Client: The target is a DUF1722 domain-containing protein from Bacillales.

Target sequence: MRAQLEKRWREEKYAVLFYSQRHYQAIRTYLKNPQANETKLNAIIEEAKQQPLTQGSMQNACAHMWGYFKKYATASESARYKELLLQLTGDAEEMRCFLAQLADKYSVTYLQNSTILQQKSFGKIVDKGYNKNEYD

Starting minibinder: DDEDDSEEERRYTRAFLDAVRAIWRLERRAARKGGSPEARRIIRDLKRRLVGADLEGAVEVAREARRVARERYG

Predicted starting complex, target first:
């Protein structure tokens, strides 16, 4: 019901944002509807995951997840995050692994349950093309 | 839930991400011009500055990256 919708959204929020800010905003708007249902929510989530990746969408999702660690992170961890963000041009695996390790280290259950941090393959980055279905 | 970051944290995050994008744009422009050792040194120095920067430092890095891109690699 509503609680299950919110749980599903929390688990998928950063996966959706990683692929498409447009779909992220669309879901936020959709969930204001008291008649929102899980079938429609899952459809929008799946459509988001079919979008080509951009540096901007990856960067934005990583920055949101990093927000959970700011008050716990050491100076060394903060510097490492920033280095990995500047290197985020092809494969996000090193960043994913780092954020997943921090979620475990600091017991951040929200991120431990986030599906994007469990994902091993991300697809091809479309950095040079301006895809009209993707906002950066 | 991270969407409720304080206004100060949102400002810092936007400035940092803006600087990252400015550096990436400079990197692409420099690569189109042949990717000289001087360009690589400038970009490396901007990246190092950004990693250690606060809000104002991130804003300055973004401005410098854009200035260099425009004036030297436009």
């Amino acid at each position: 019901m509503r609680a299950q919708l919110e749980k599903r959204w929390r688990e998928e929020k950063y996966a959706v944002l990683f692929y498409s800010q447009r779909h992220y905003q669309a879901i936020r708007t959709y969930l204001k509807n008291p008649q929102a249902n899980e079938t429609k929510l899952n459809a929008i989530i799946e459509e988001a995951k079919q979008q080509p990746l951009t540096q901007g969408s990856m960067q934005n999702a990583c920055a949101h997840m990093w927000g959970y660690f700011k008050k716990y992170a050491t100076a060394s961890e903060s510097a490492r995050y920033k280095e990995l963000l500047l290197q985020l041009t092809g494969d996000a695996e090193e960043m994913r692994c780092f954020l997943a390790q921090l979620a475990d280290k600091y017991s951040v259950t929200y991120l431990q349950n986030s599906t994007i941090l469990q994902q091993k393959s991300f697809g091809k980055i479309v950095d040079k093309g301006y895809n009209k279905n993707e906002y950066d | 839930d991270d969407e409720d970051d304080s206004e100060e944290e949102r400002r810092y995050t936007r400035a940092f991400l803006d600087a990252v994008r400015a550096i990436w744009r400079l990197e692409r422009r420099a690569a189109r011009k042949g990717g000289s050792p001087e360009a690589r040194r400038i970009i490396r120095d901007l990246k190092r500055r950004l990693v250690g920067a606060d809000l104002e430092g991130a804003v300055e890095v973004a401005r410098e990256a854009r200035r260099v891109a425009r004036e030297r690699y436009g």

Consultant: Every structure and binding outcome here is a prediction, with no affinity measurement behind it.

Client: What happens with Glu3→Lys and Leu17→Arg together in the binder?

Consultant: The design is a better predicted binder and becomes the template. Position 3, in a loop, makes no lasting contact before or after. On helix 1, Leu17 lay against target Gln59, whereas Arg17 only grazes Gln59 and Ala63, and the binder settles differently. These contacts don't explain the gain, and neither mutation can be credited alone.

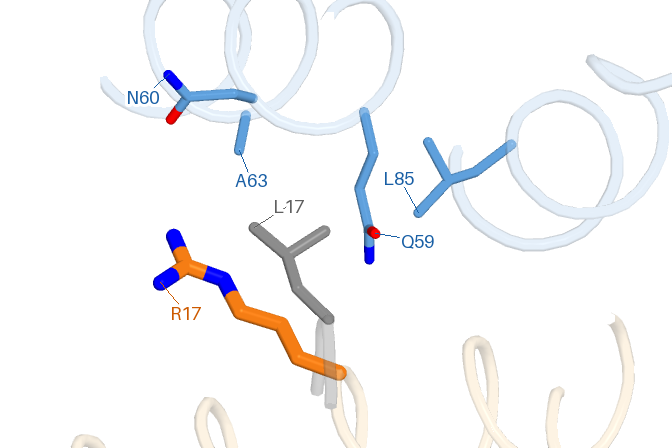
Leu17→Arg near target Gln59, Asn60, Ala63 and Leu85, with the old side chain gray, the new one orange and target residues blue. Each close-up shows one of several predicted models, with close polar atoms joined by dashes; the text follows the consensus of the predictions, so the two can differ.

Client: What about Lys47→Tyr, on helix 2?

Consultant: It is far less likely to bind, by the model, so the template stays. Lys47 rests against target Leu86, but with tyrosine the binder cannot be placed reliably. A rigid ring may not fit where lysine's flexible chain does.

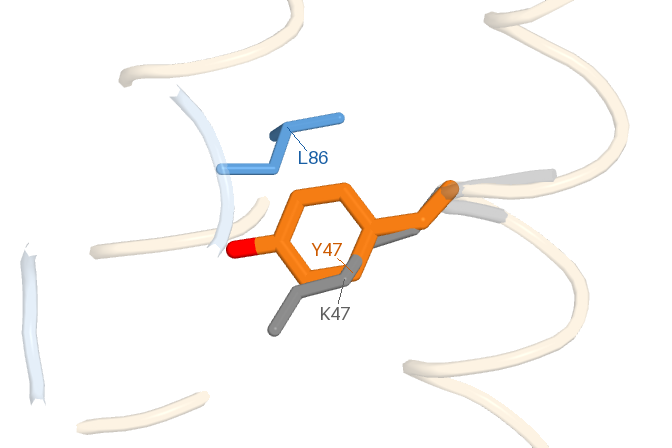
Lys47→Tyr, laid onto the template's pose, beside target Leu86.

Client: And Leu50→Arg, on the same helix?

Consultant: This is expected to be a much weaker binder and is dropped. Leu50 makes a nonpolar contact with target Leu86, and with arginine no dependable arrangement of the complex emerges. A charged group probably suits that greasy patch poorly.

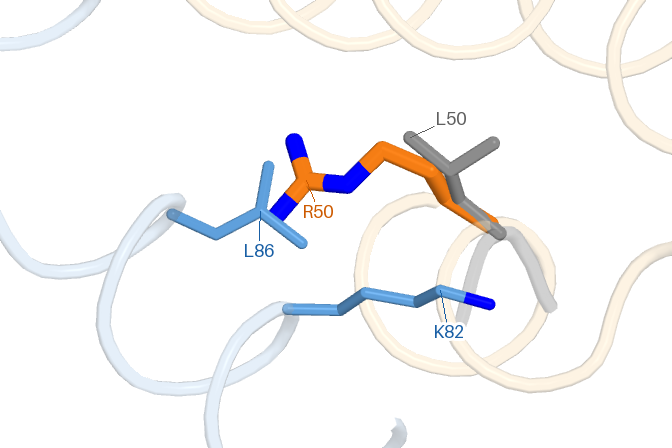
Leu50→Arg, overlaid on the template's pose, near target Lys82 and Leu86.

Client: What does Gly74→Ser do?

Consultant: It is predicted to stabilize the complex, and it joins the template. Neither residue, at the binder's very end, keeps contact with the target, so the interface offers no explanation.

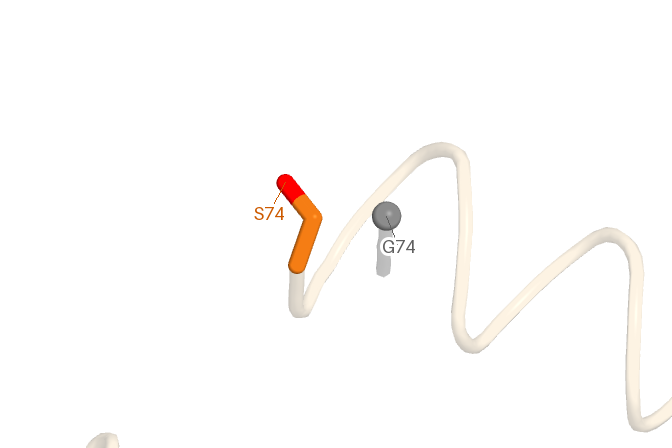
Gly74→Ser, with no target residue close enough to be drawn.

Client: How does Arg17→Tyr fare?

Consultant: It makes a far better predicted binder, which is the new template. Where arginine only brushed target Gln59, tyrosine fits against Gln59, Ala63 and Leu85 and hydrogen-bonds to Tyr81. Binder Val20 also gains contact with target Leu85, and binder Lys47 a hydrogen bond to the backbone of target Leu86. The ring seems to cover a largely nonpolar surface while offering its hydroxyl to a polar partner.

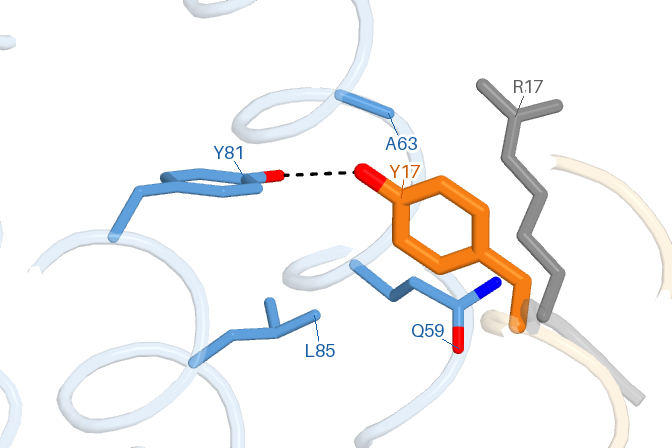
Arg17→Tyr among target Gln59, Ala63, Tyr81 and Leu85.

Client: What about Arg28→Leu, farther along helix 1?

Consultant: That is a poorer predicted binder, so arginine stays. Arg28 hydrogen-bonds to target Gln55, lies against Gly129 and shares a backbone hydrogen bond with Tyr135. Leucine holds none of these, presumably lacking the reach and the polar tip.

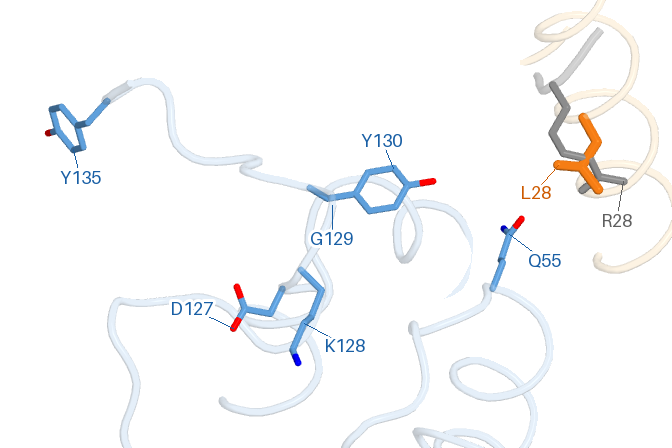
Arg28→Leu with target Gln55, Asp127, Gly129 and Tyr135.

Client: And Tyr17→Ser?

Consultant: The model makes it much less likely to bind, and tyrosine remains. Serine just skims target Gln59, giving up Ala63, Leu85 and the bond to Tyr81, while binder Val20 loses target Leu85. A hydroxyl apparently achieves little without the ring to carry it across and fill the space.

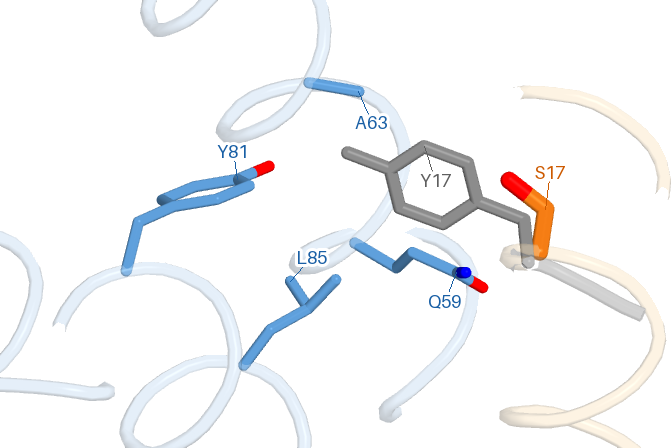
Tyr17→Ser facing target Gln59, Ala63, Tyr81 and Leu85.

Client: What does its neighbor do with Phe16→Leu?

Consultant: The mutation is predicted to destabilize the complex greatly and is not kept. Leucine still meets target Lys82 and Leu85, as phenylalanine did, but the binder moves and its Tyr17 loses target Ala63, Tyr81 and Leu85. New contacts from binder Val20, Ile23 and Val51 do not compensate. The Phe16 ring may hold the helix where Tyr17 can engage.

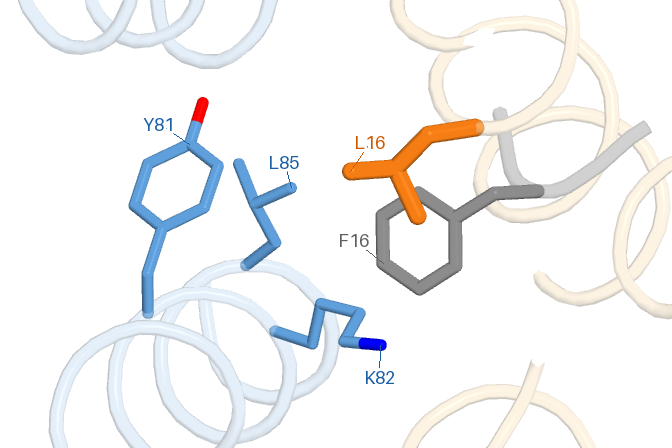
Phe16→Leu beside target Tyr81, Lys82 and Leu85.

Client: How about Arg40→Glu, on helix 2?

Consultant: Predicted binding is about the same, and the template is unchanged. Neither side chain has a stable partner on the target, which may be why reversing the charge matters so little.

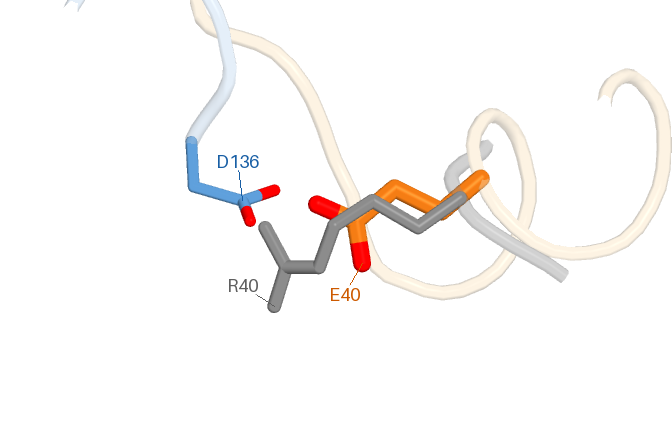
Arg40→Glu with target Asp136.

Client: What about Phe16→Ile with Leu50→Gln?

Consultant: The pair gives a far poorer predicted binder, and neither is kept. Phe16 sat against target Lys82 and Leu85, and Leu50 against Leu86, but now the binder's placement is uncertain. Losing the ring or making a nonpolar contact polar could each hurt, and this design cannot separate them.

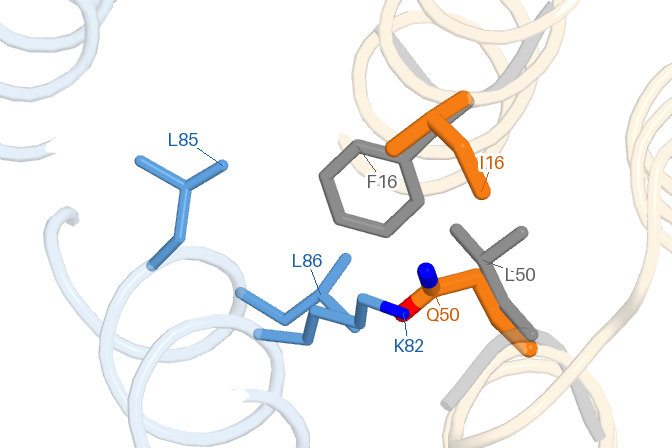
Phe16→Ile and Leu50→Gln, laid onto the template's pose, near target Lys82, Leu85 and Leu86.

Client: And Trp24→Phe, on helix 1?

Consultant: It is about as likely to bind, by the model, and the template keeps tryptophan. Phenylalanine preserves the contacts with target Gln55 and Gln59 and adds Leu86. A smaller aromatic ring seems sufficient here.

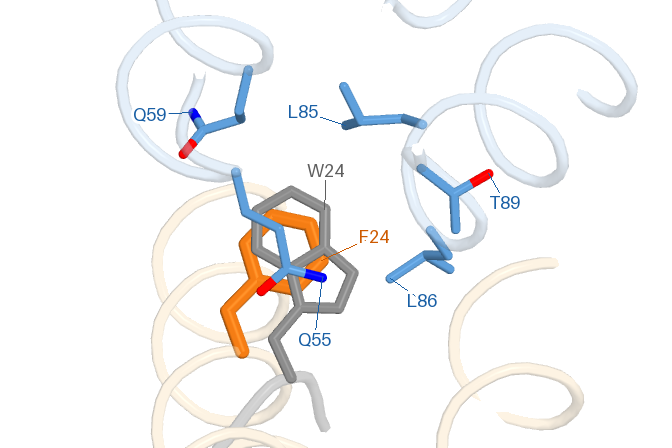
Trp24→Phe among target Gln55, Gln59, Leu85 and Leu86.

Client: What comes of Tyr17→Phe together with Arg28→Met?

Consultant: A much weaker binder is expected, so both are set aside. Phe17 retains target Gln59, Ala63 and Leu85 but cannot hydrogen-bond to Tyr81. Met28 leans on target Tyr130 in place of arginine's Gln55, Gly129 and Tyr135. The binder repositions, and its Val20 loses target Leu85, its Trp24 target Gln59, and its Lys47 the backbone bond to target Leu86. Lost hydrogen bonds are a plausible cause, but each mutation's share is unknown.

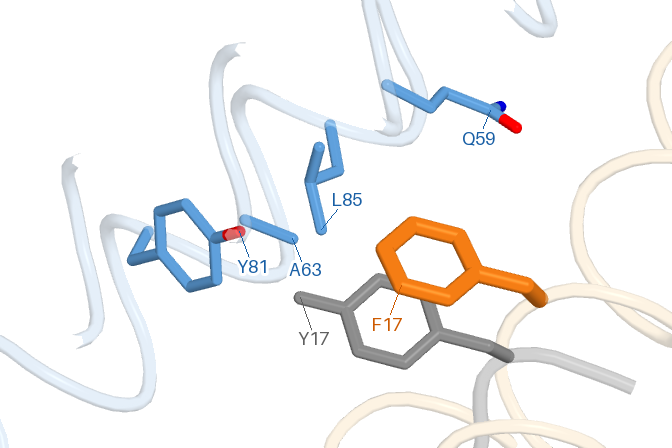
Tyr17→Phe with target Gln59, Ala63, Tyr81 and Leu85.

Client: What about Arg32→Ala, late in helix 1?

Consultant: The predicted stability of the complex is essentially unchanged, and the template stands. Neither arginine nor alanine engages the target consistently, so trimming the side chain seems to remove nothing important.

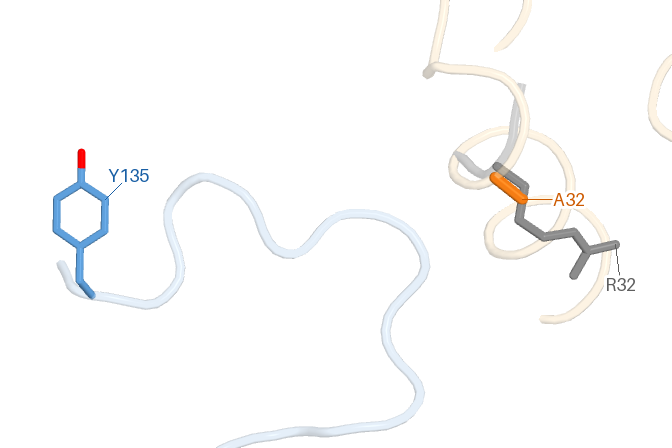
Arg32→Ala with target Tyr135.

Client: And Glu27→Lys, on that helix too?

Consultant: This design is less likely to bind, by the model, and is not carried forward. Glu27 rests on target Tyr130, whereas lysine only brushes Leu86. The binder sits differently, and its Tyr17 and Trp24 both lose target Gln59. A new salt bridge from binder Asp2 to target Lys71 apparently cannot offset that.

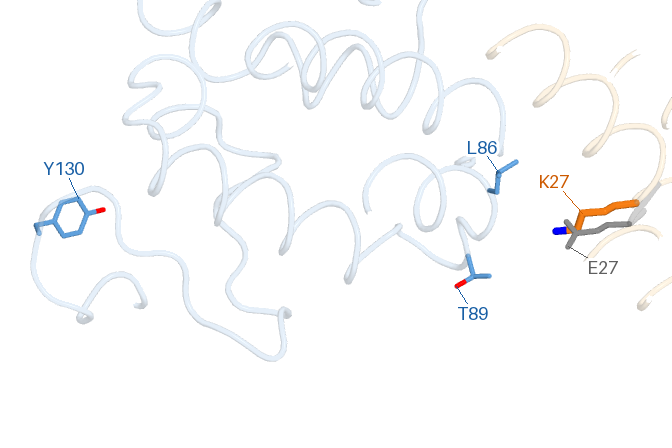
Glu27→Lys near target Leu86, Thr89 and Tyr130.

Client: How does Tyr17→Leu fare?

Consultant: It is predicted to destabilize the complex substantially, so tyrosine stays. Leucine contacts target Gln59 and Ala63, with a backbone hydrogen bond to Gln59, but misses Tyr81 and Leu85. As the binder shifts, its Val20 loses target Leu85, its Lys47 the bond to target Leu86, and its Val51 target Glu83. Being nonpolar seems insufficient without tyrosine's length and hydroxyl.

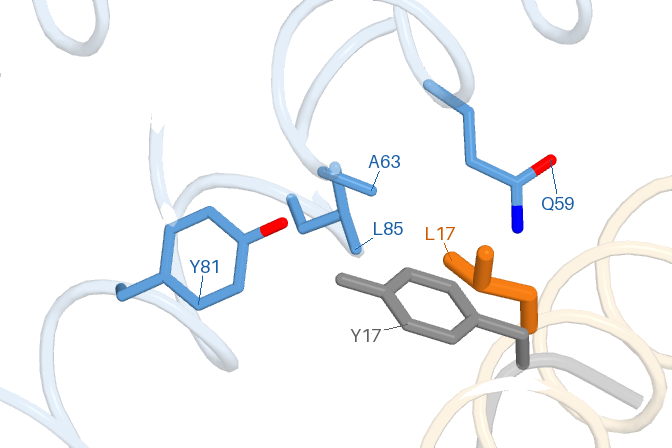
Tyr17→Leu facing target Gln59, Ala63, Tyr81 and Leu85.

Client: What does Ala31→Trp do, on helix 1?

Consultant: It is an equally good predicted binder, near enough, and is not adopted. Alanine grazes target Tyr135 and tryptophan grazes Tyr130, while binder Tyr17 adds some packing with target Tyr81. The extra bulk seems to find no pocket at this edge.

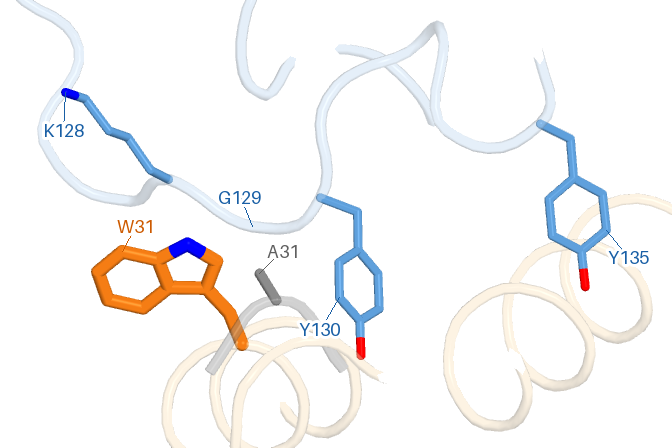
Ala31→Trp near target Lys128, Gly129, Tyr130 and Tyr135.

Client: Which design is best overall?

Consultant: The template carrying Glu3→Lys, Leu17→Tyr (by way of arginine) and Gly74→Ser. It is a far better predicted binder than the start, and its interface is modelled with confidence.

Final sequence: DDKDDSEEERRYTRAFYDAVRAIWRLERRAARKGGSPEARRIIRDLKRRLVGADLEGAVEVAREARRVARERYS

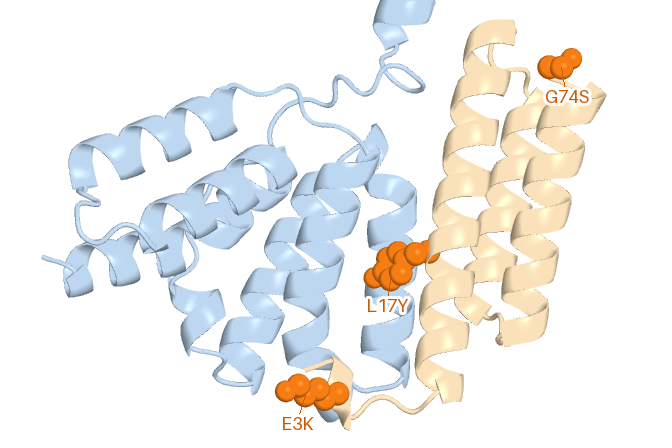
The whole final complex, with the target pale blue, the binder pale orange and side chains that differ from the start as orange spheres.

Client: So what does this target want from a binder?

Consultant: The predictions favor aromatic and nonpolar side chains around target Leu85 and Leu86, flanked by hydrogen bonds. On binder helix 1, they favor tyrosine at 17, spanning target Gln59, Ala63 and Leu85 and bonding to Tyr81, with phenylalanine at 16 and the nonpolar Val20 alongside. Position 24 accepts tryptophan or phenylalanine against target Gln55 and Gln59. Glutamate is preferred to lysine at 27, and the long, polar arginine to leucine at 28.

On binder helix 2, they favor the flexible Lys47 and nonpolar Leu50 against target Leu86. Binder Val51 contacts target Ala79, Lys82 and Glu83, binder Tyr12 bonds to target Lys82, and binder Asp5 pairs with target Lys70, though none of these was varied.

The predictions argue most strongly against shrinking binder residues 16 or 17, putting tyrosine at 47, or putting arginine at 50. The mutations tried at 31, 32 and 40 make little predicted difference.